The target is an acetyltransferase from Bacillus.

Target sequence: MFFQDRGGIQLGDNCMIGMNVTIATLNHGLTLETRNTTYAFPVTIGENVWIGSSATILPGVTIGNNSVIAAGAVVTKDVPANIVVAGVPTKVVKVIHSN

Starting minibinder sequence: SPGPPPLVFVLGKNAKFPGPVTIIYSSKMSLAEIERAAERVRIRLPDGKTLSYADLDVEIEKKGDNWVLRINMDESSLRSASQ

Folding the sequences together gives this model.
């Protein structure tokens, strides 16, 4: 059995996942030579992450601990810990202070 | 390698899902390939128990250029499946 990190989704402890959240783990190559090839890229979500309703997480994204994904956001890149991201594509909108 | 890789959800403790989680697959996959992908879905619970496709409420729909799998992750559905 292939139990690879390919195409898996991992959620840390105490996450809140909104309604209609979409997580994509498969993609295609960008070149004409690779476009018909499907690639699996795991999504890893840390602990205490809040993902707003109708957000979309693209393949291969890592979301750091304590971060917030605003509702309706499309997360195209890794999200560092302790921030709020929003929009399409996501941009940092706030830093969450841990103290 | 044969077909799409299995999708494994590894859930941390106290995850909250008020509604279904949606997984998107490429429209280039055939219906048979999507059905096989759905049958390979696994959810590993924090207690180490693993739920399989037969334990889950999974809906498959083609929308435009994508296959859409919706997995009902609410507490009632998961608790019933895990018994």
């Amino acid at each position: 059995m292939f139990f690879q990190d390919r195409g898996g989704i991992q959620l840390g402890d105490n996450c809140m996942i909104g309604m209609n959240v979409t997580i994509a783990t498969l993609n295609h190559g960008l070149t004409l030579e690779t476009r018909n090839t499907t690639y699996a890229f795991p999504v890893t979500i840390g602990e205490n992450v809040w993902i707003g309703s109708s957000a979309t997480i693209l393949p291969g994204v890592t979301i750091g601990n304590n971060s917030v994904i605003a509702a309706g956001a499309v997360v195209t890149k890794d999200v560092p810990a302790n921030i709020v991201v929003a929009g399409v594509p996501t941009k940092v909108v706030k830093v969450i202070h841990s103290n | 390698s044969p077909g799409p890789p299995p999708l494994v959800f590894v859930l941390g403790k106290n995850a909250k899902f008020p509604g279904p989680v949606t997984i998107i697959y490429s429209s280039k996959m055939s219906l048979a390939e999507i059905e096989r992908a759905a049958e390979r879905v696994r959810i590993r619970l924090p207690d180490g128990k693993t739920l399989s496709y037969a334990d889950l409420d999974v809906e498959i729909e083609k929308k435009g250029d994508n296959w859409v799998l919706r997995i009902n992750m609410d507490e009632s559905s998961l608790r019933s499946a895990s018994q």

All structures and binding effects described here come from computation, and none is an experimental result.

## A15R and S26T

What happens when the binder takes A15R in its second strand and S26T in a loop? The modelled interaction gets weaker than in the starting design, our first incumbent. Binder A15 only grazes target C15, while binder S26 hydrogen-bonds to target H28. The mutant cannot be placed reliably, so crowding by the long arginine or the branched threonine is only a guess.

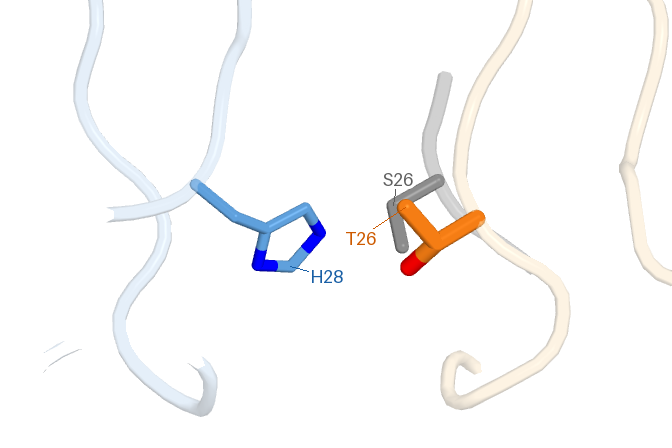
S26T near target H28, overlaid on the earlier pose, with the old side chain gray, the new one orange and the target blue. These views use one predicted model apiece and draw its polar contacts as dashes; the text counts only contacts that most of the models share.

## I24A and Y25D

How does the binder respond to I24A in its third strand and Y25D just beyond? The pair is predicted to impair binding. Binder I24 rests against target T22, and binder Y25 against target L26. Both replacements remove nonpolar surface, and aspartate would be a poor partner for leucine, though the mutant's position is too uncertain to confirm this.

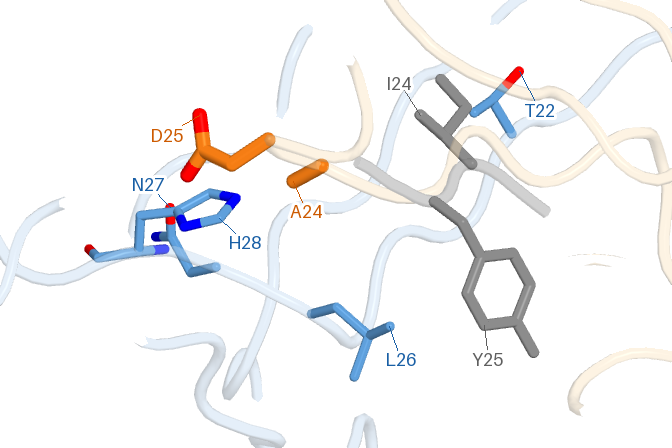
I24A and Y25D overlaid on the earlier pose, near target T22, L26, N27 and H28.

## G12K and P18A

And two replacements in the binder's loops, G12K and P18A? This mutant comes out behind in the prediction, with no dependable placement. Binder G12 makes a backbone hydrogen bond with target L11, and binder P18 lies against target G18 and M19. Glycine allows unusual backbone angles and proline restricts them, so either replacement might reshape its loop.

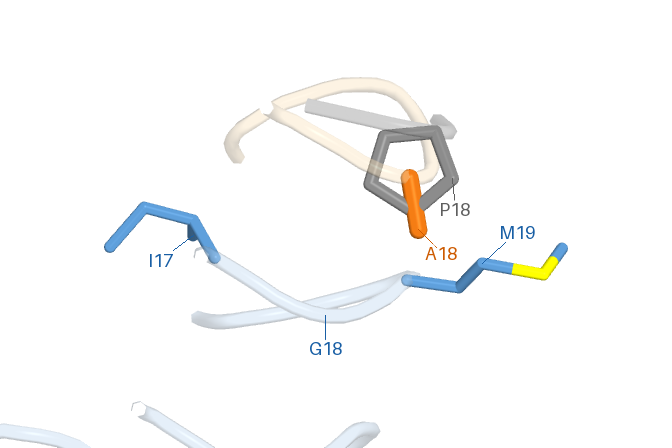
P18A beside target I17, G18 and M19.

## N14Y and I23W

What comes of aromatic rings, with N14Y in a loop and I23W in the third strand? They are predicted to destabilize the complex. Binder N14 hydrogen-bonds to the target's own N14, while binder I23 just brushes target I9 and I23. The rings may be too bulky, but no trustworthy arrangement emerges to show it.

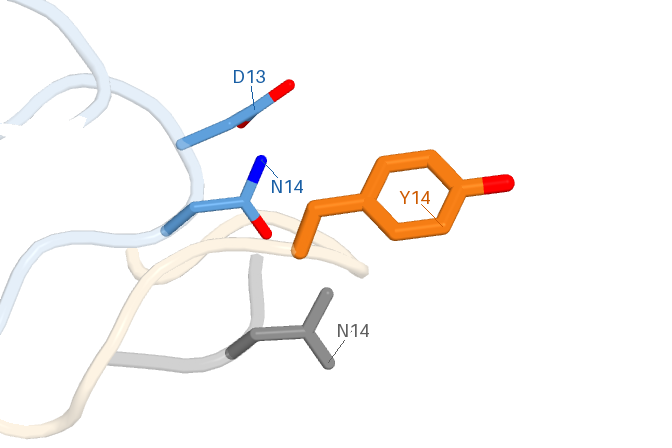
N14Y overlaid on the earlier pose, near target D13 and N14.

## V21L and I23L

What about V21L and I23L, both in the third strand? The modelled interaction gets weaker, and the binder's placement becomes uncertain. The original side chains touch the target only lightly, around its I23. Valine and isoleucine branch close to the backbone and favor strands more than leucine does, so the cost may lie in the strand's shape.

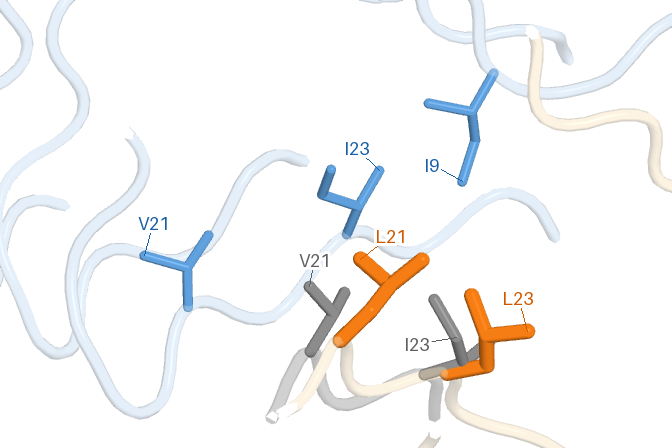
V21L and I23L near target I9, V21 and I23.

## A15M and S26D

Where do A15M and S26D take us? They leave predicted binding about the same. Binder M15 reaches target L11 and C15, filling more space than alanine. But binder D26 lacks serine's hydrogen bond to target H28, and binder T22 loses side-chain contact with target T22. Gain and loss may cancel, and the starting design remains the incumbent.

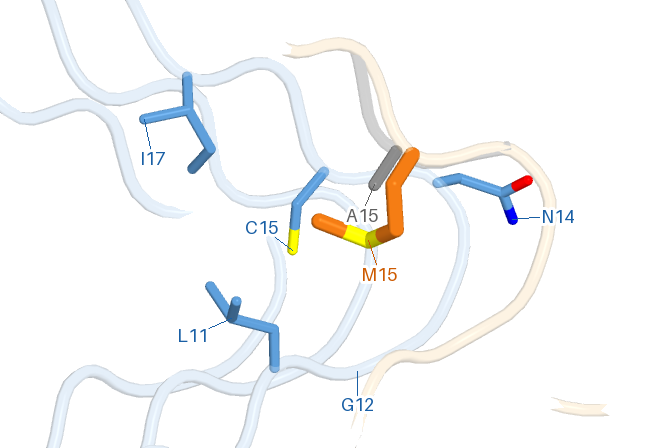
A15M among target L11, G12, N14, C15 and I17.

## L11F and N14H

How does L11F in the first strand fare alongside N14H? The combination is predicted to weaken binding. In the incumbent, binder L11 and N14 each meet their namesake on the target, one by nonpolar contact and the other by a hydrogen bond. Rigid rings could upset either match, but the mutant's position is unresolved.

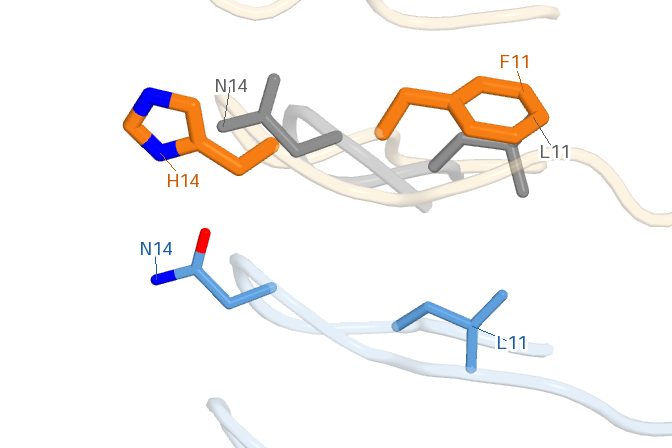
N14H and L11F with target L11 and N14.

## P4L and A15V

What if P4L, in the opening loop, accompanies A15V? The mutant comes out ahead in the prediction and becomes the incumbent. Binder P4 has no lasting target contact, whereas L4 settles against target L26 and T38. Binder V15 meets target L11 and C15. The added nonpolar contact, at either site or both, plausibly outweighs binder K13 losing side-chain contact with target D13.

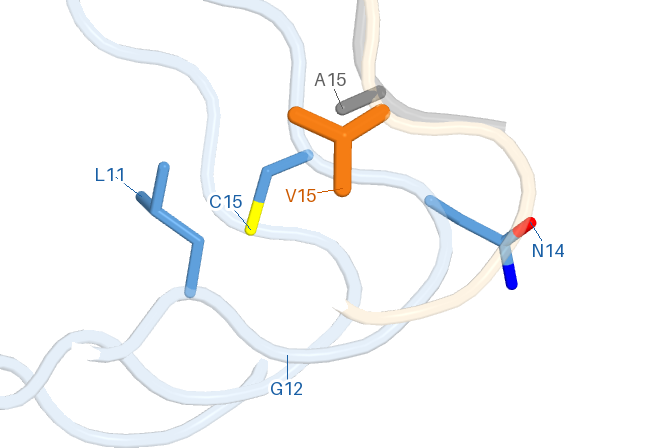
A15V beside target L11, G12, N14 and C15.

## S80K

What does S80K do in the binder's second helix? It is predicted to stabilize the complex, and is carried forward. Neither serine nor lysine touches the target consistently here. The binder shifts, however, and its K13 again meets target D13. The effect seems indirect, and the contacts do not reveal how it arises.

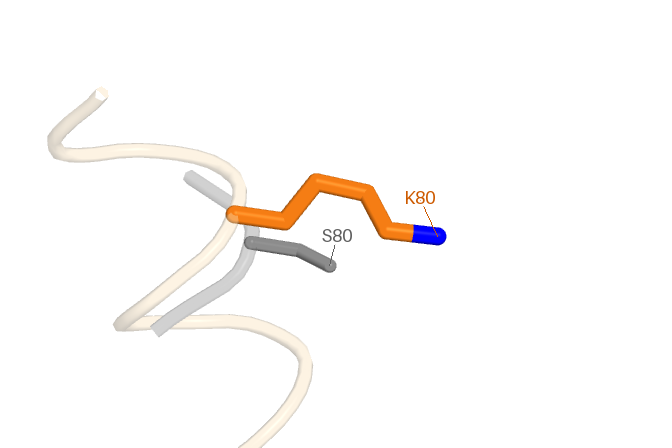
S80K, with no target residue close enough to draw.

## G12T and Y25F

How do the loops take G12T and Y25F? The modelled interaction gets much weaker, with no credible placement. Binder G12 bonds to the backbone of target L11, and binder Y25 leans on target L26. Phenylalanine keeps the ring, while threonine restricts a flexible backbone. With the G12K mutant, this casts suspicion on losing glycine, although neither tests it alone.

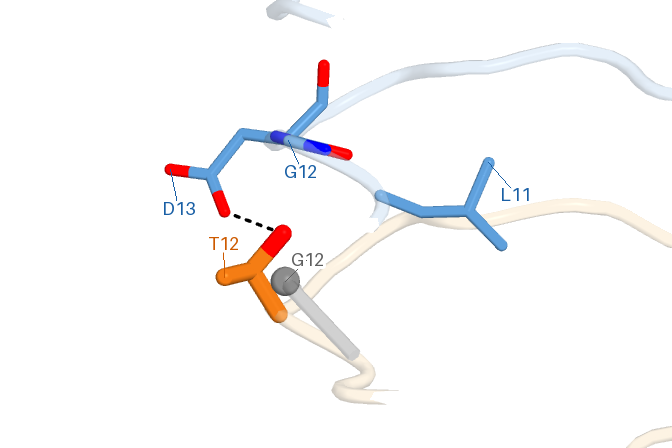
G12T near target L11, G12 and D13.

## L4F and K16E

What follows from L4F together with K16E in the second strand? They are predicted to impair binding severely. Yet binder F4 still meets target L26 and T38, and binder E16 keeps the backbone bonds to target C15 and I17, even adding contact with target M16. The contacts do not explain the drop; the reversed charge and the larger ring are both suspects.

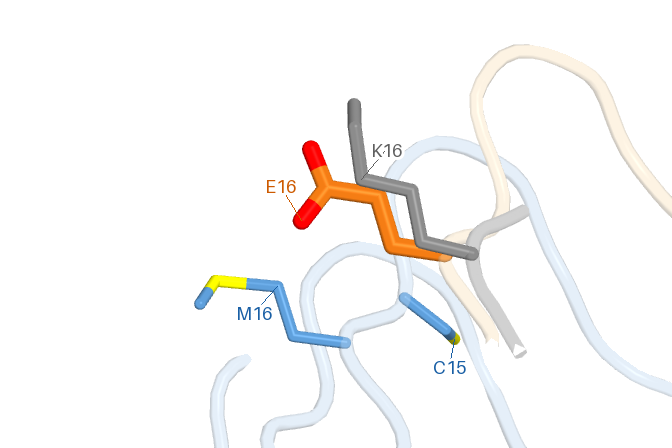
K16E beside target C15 and M16.

## V10L

What is the effect of V10L alone, in the first strand? It falls behind the incumbent in the prediction. Binder L10 retains valine's backbone bonds to target I9 and L11 and its contact with target Q10. Elsewhere, binder I24 gains contact with target T22, while binder K13 loses side-chain contact with target D13. Leucine's lower preference for strands is one possible cause.

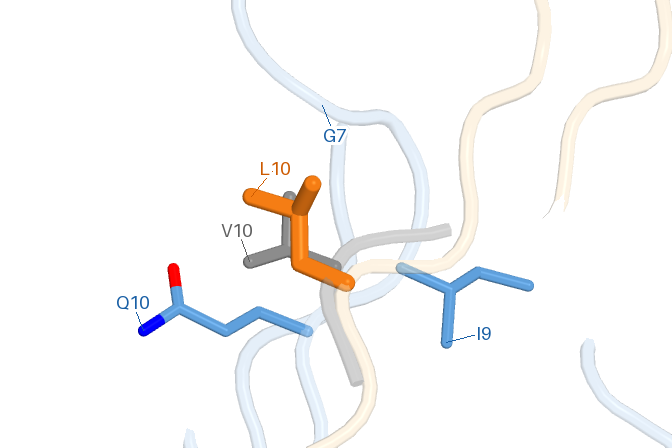
V10L near target G7, I9 and Q10.

## P18A and I23V

How does P18A behave when paired with I23V? The pair is predicted to strengthen binding, giving a new incumbent. Unlike proline, alanine has a backbone NH to donate, and binder A18 now hydrogen-bonds with the backbone of target I17. Binder V23 only skims target I23, but binder T22 gains backbone bonds to target V21 and I23. Better strand pairing may outweigh binder K13 again losing side-chain contact with target D13. In hindsight, G12K looks the likelier liability in the earlier P18A mutant.

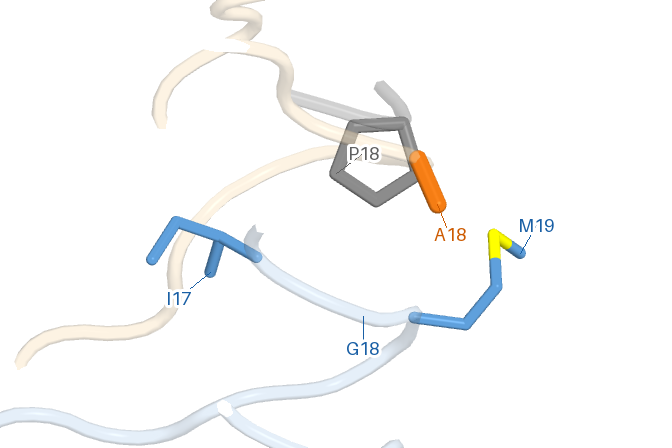
P18A with target I17, G18 and M19.

## V10I and V15I

What if two strand valines grow, through V10I and V15I? The modelled interaction is essentially unchanged, and the incumbent stays. Binder I10 keeps valine's contacts, and binder I15 touches target L11 as well as C15. Isoleucine shares valine's branching near the backbone, which may be why position 10 appears to accept it more readily than leucine.

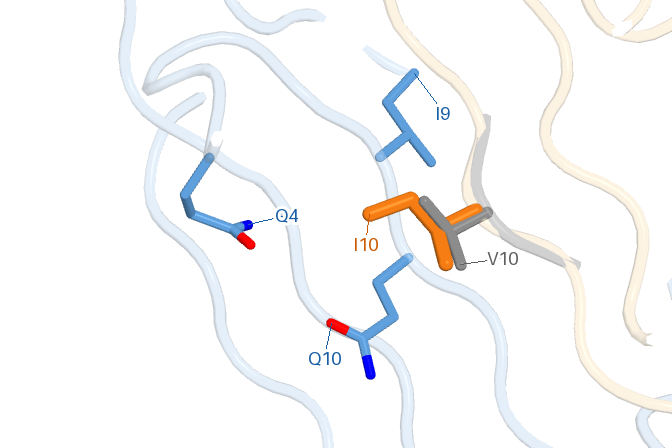
V10I near target Q4, I9 and Q10.

## V23T and K28H

Now what of V23T in the third strand, with K28H in the following loop? They are predicted to destabilize the complex. Binder T23 finds a hydrogen bond to the backbone of target F3, but binder H28 loses lysine's bond to target N36. The binder also shifts: its L4 leaves target L26, and its T22 loses the backbone bond to target V21. The new polar contact seems too little compensation.

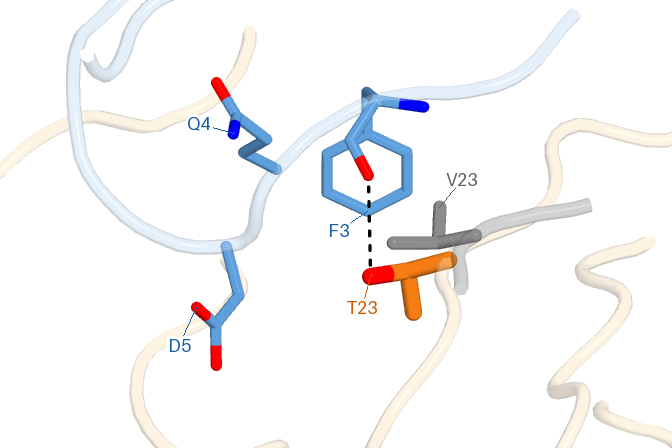
V23T near target F3, Q4 and D5, with the old binder overlaid on the new pose.

## K16R and I24P

How do the strands respond to K16R and I24P? The modelled interaction gets stronger, and both replacements join the incumbent. Binder R16 preserves the positive charge and the backbone bonds to target C15 and I17. Binder P24 touches target T22, as isoleucine does, and also target A24. Proline often disrupts strands, but at this strand's end its ring may fit well. The pairing leaves the credit undivided.

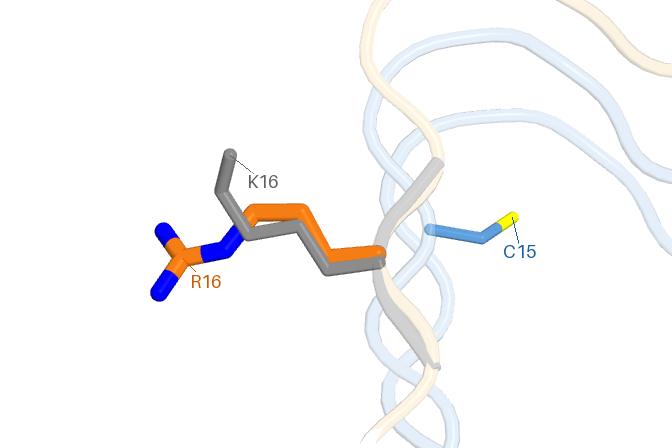
K16R beside target C15.

## F9Y

What does one added hydroxyl, F9Y, do in the first strand? It is predicted to weaken binding. Both rings lie against target I9, so the contacts offer no clear explanation. Perhaps the hydroxyl sits in nonpolar surroundings without a hydrogen-bonding partner.

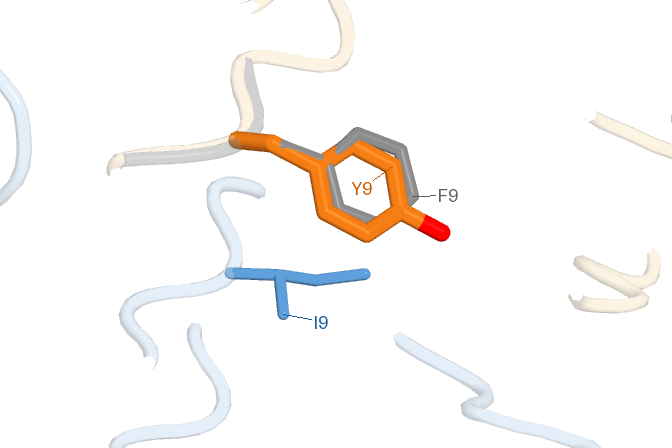
F9Y beside target I9.

## K28L

And K28L, in the loop after the third strand? It comes out level in the prediction and is not kept. In this incumbent, binder K28 only grazes target N36. Leucine makes fuller contact with target H28 and N36, and binder S26 regains its hydrogen bond to target H28. More contact, then, need not improve predicted binding.

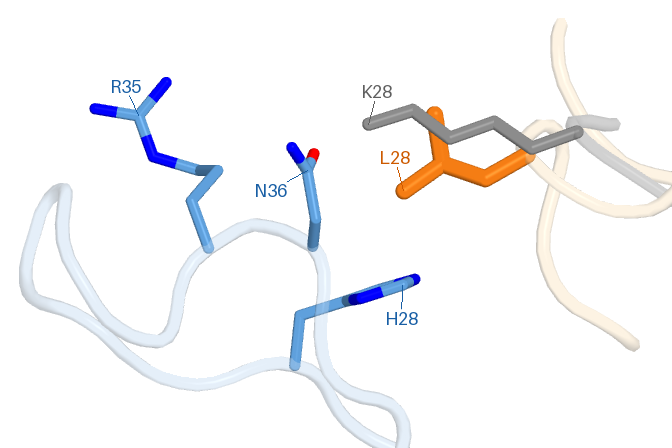
K28L near target H28, R35 and N36.

## What this target wants

The best design carries P4L, A15V, K16R, P18A, I23V, I24P and S80K. It comes out far ahead of the start in the prediction, with a confidently modelled interface.

Final sequence: SPGLPPLVFVLGKNVRFAGPVTVPYSSKMSLAEIERAAERVRIRLPDGKTLSYADLDVEIEKKGDNWVLRINMDESSLRKASQ

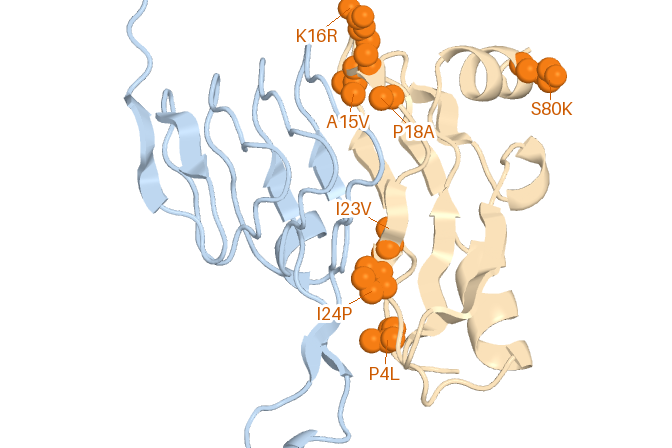
The final complex, with the target pale blue, the binder pale orange and the side chains that differ from the start as orange spheres.

The predictions favor a binder that follows the target's backbone. Binder V8, V10 and G12 hydrogen-bond along target I9 and L11, binder R16 and A18 along target C15 and I17, and binder T22 along target V21 and I23. Glycine at binder position 12, asparagine at 14 and a free backbone NH at 18 appear to suit this arrangement.

Around those bonds, the predictions favor fitted nonpolar side chains: binder L4 against target L26 and T38, binder F9 against target I9, binder L11 and F17 against target L11, and binder P24 against target T22 and A24. They also favor valine or isoleucine at binder positions 10 and 15, valine at 23, a positive charge at 16 and, indirectly, lysine at 80.

The clearest things to avoid are leucine at binder position 10 and tyrosine at 9, each predicted to impair binding on its own. Replacing binder G12, putting rings at 14, reversing the charge at 16 and placing aspartate at 25 also look unfavorable, though that evidence comes only from paired replacements.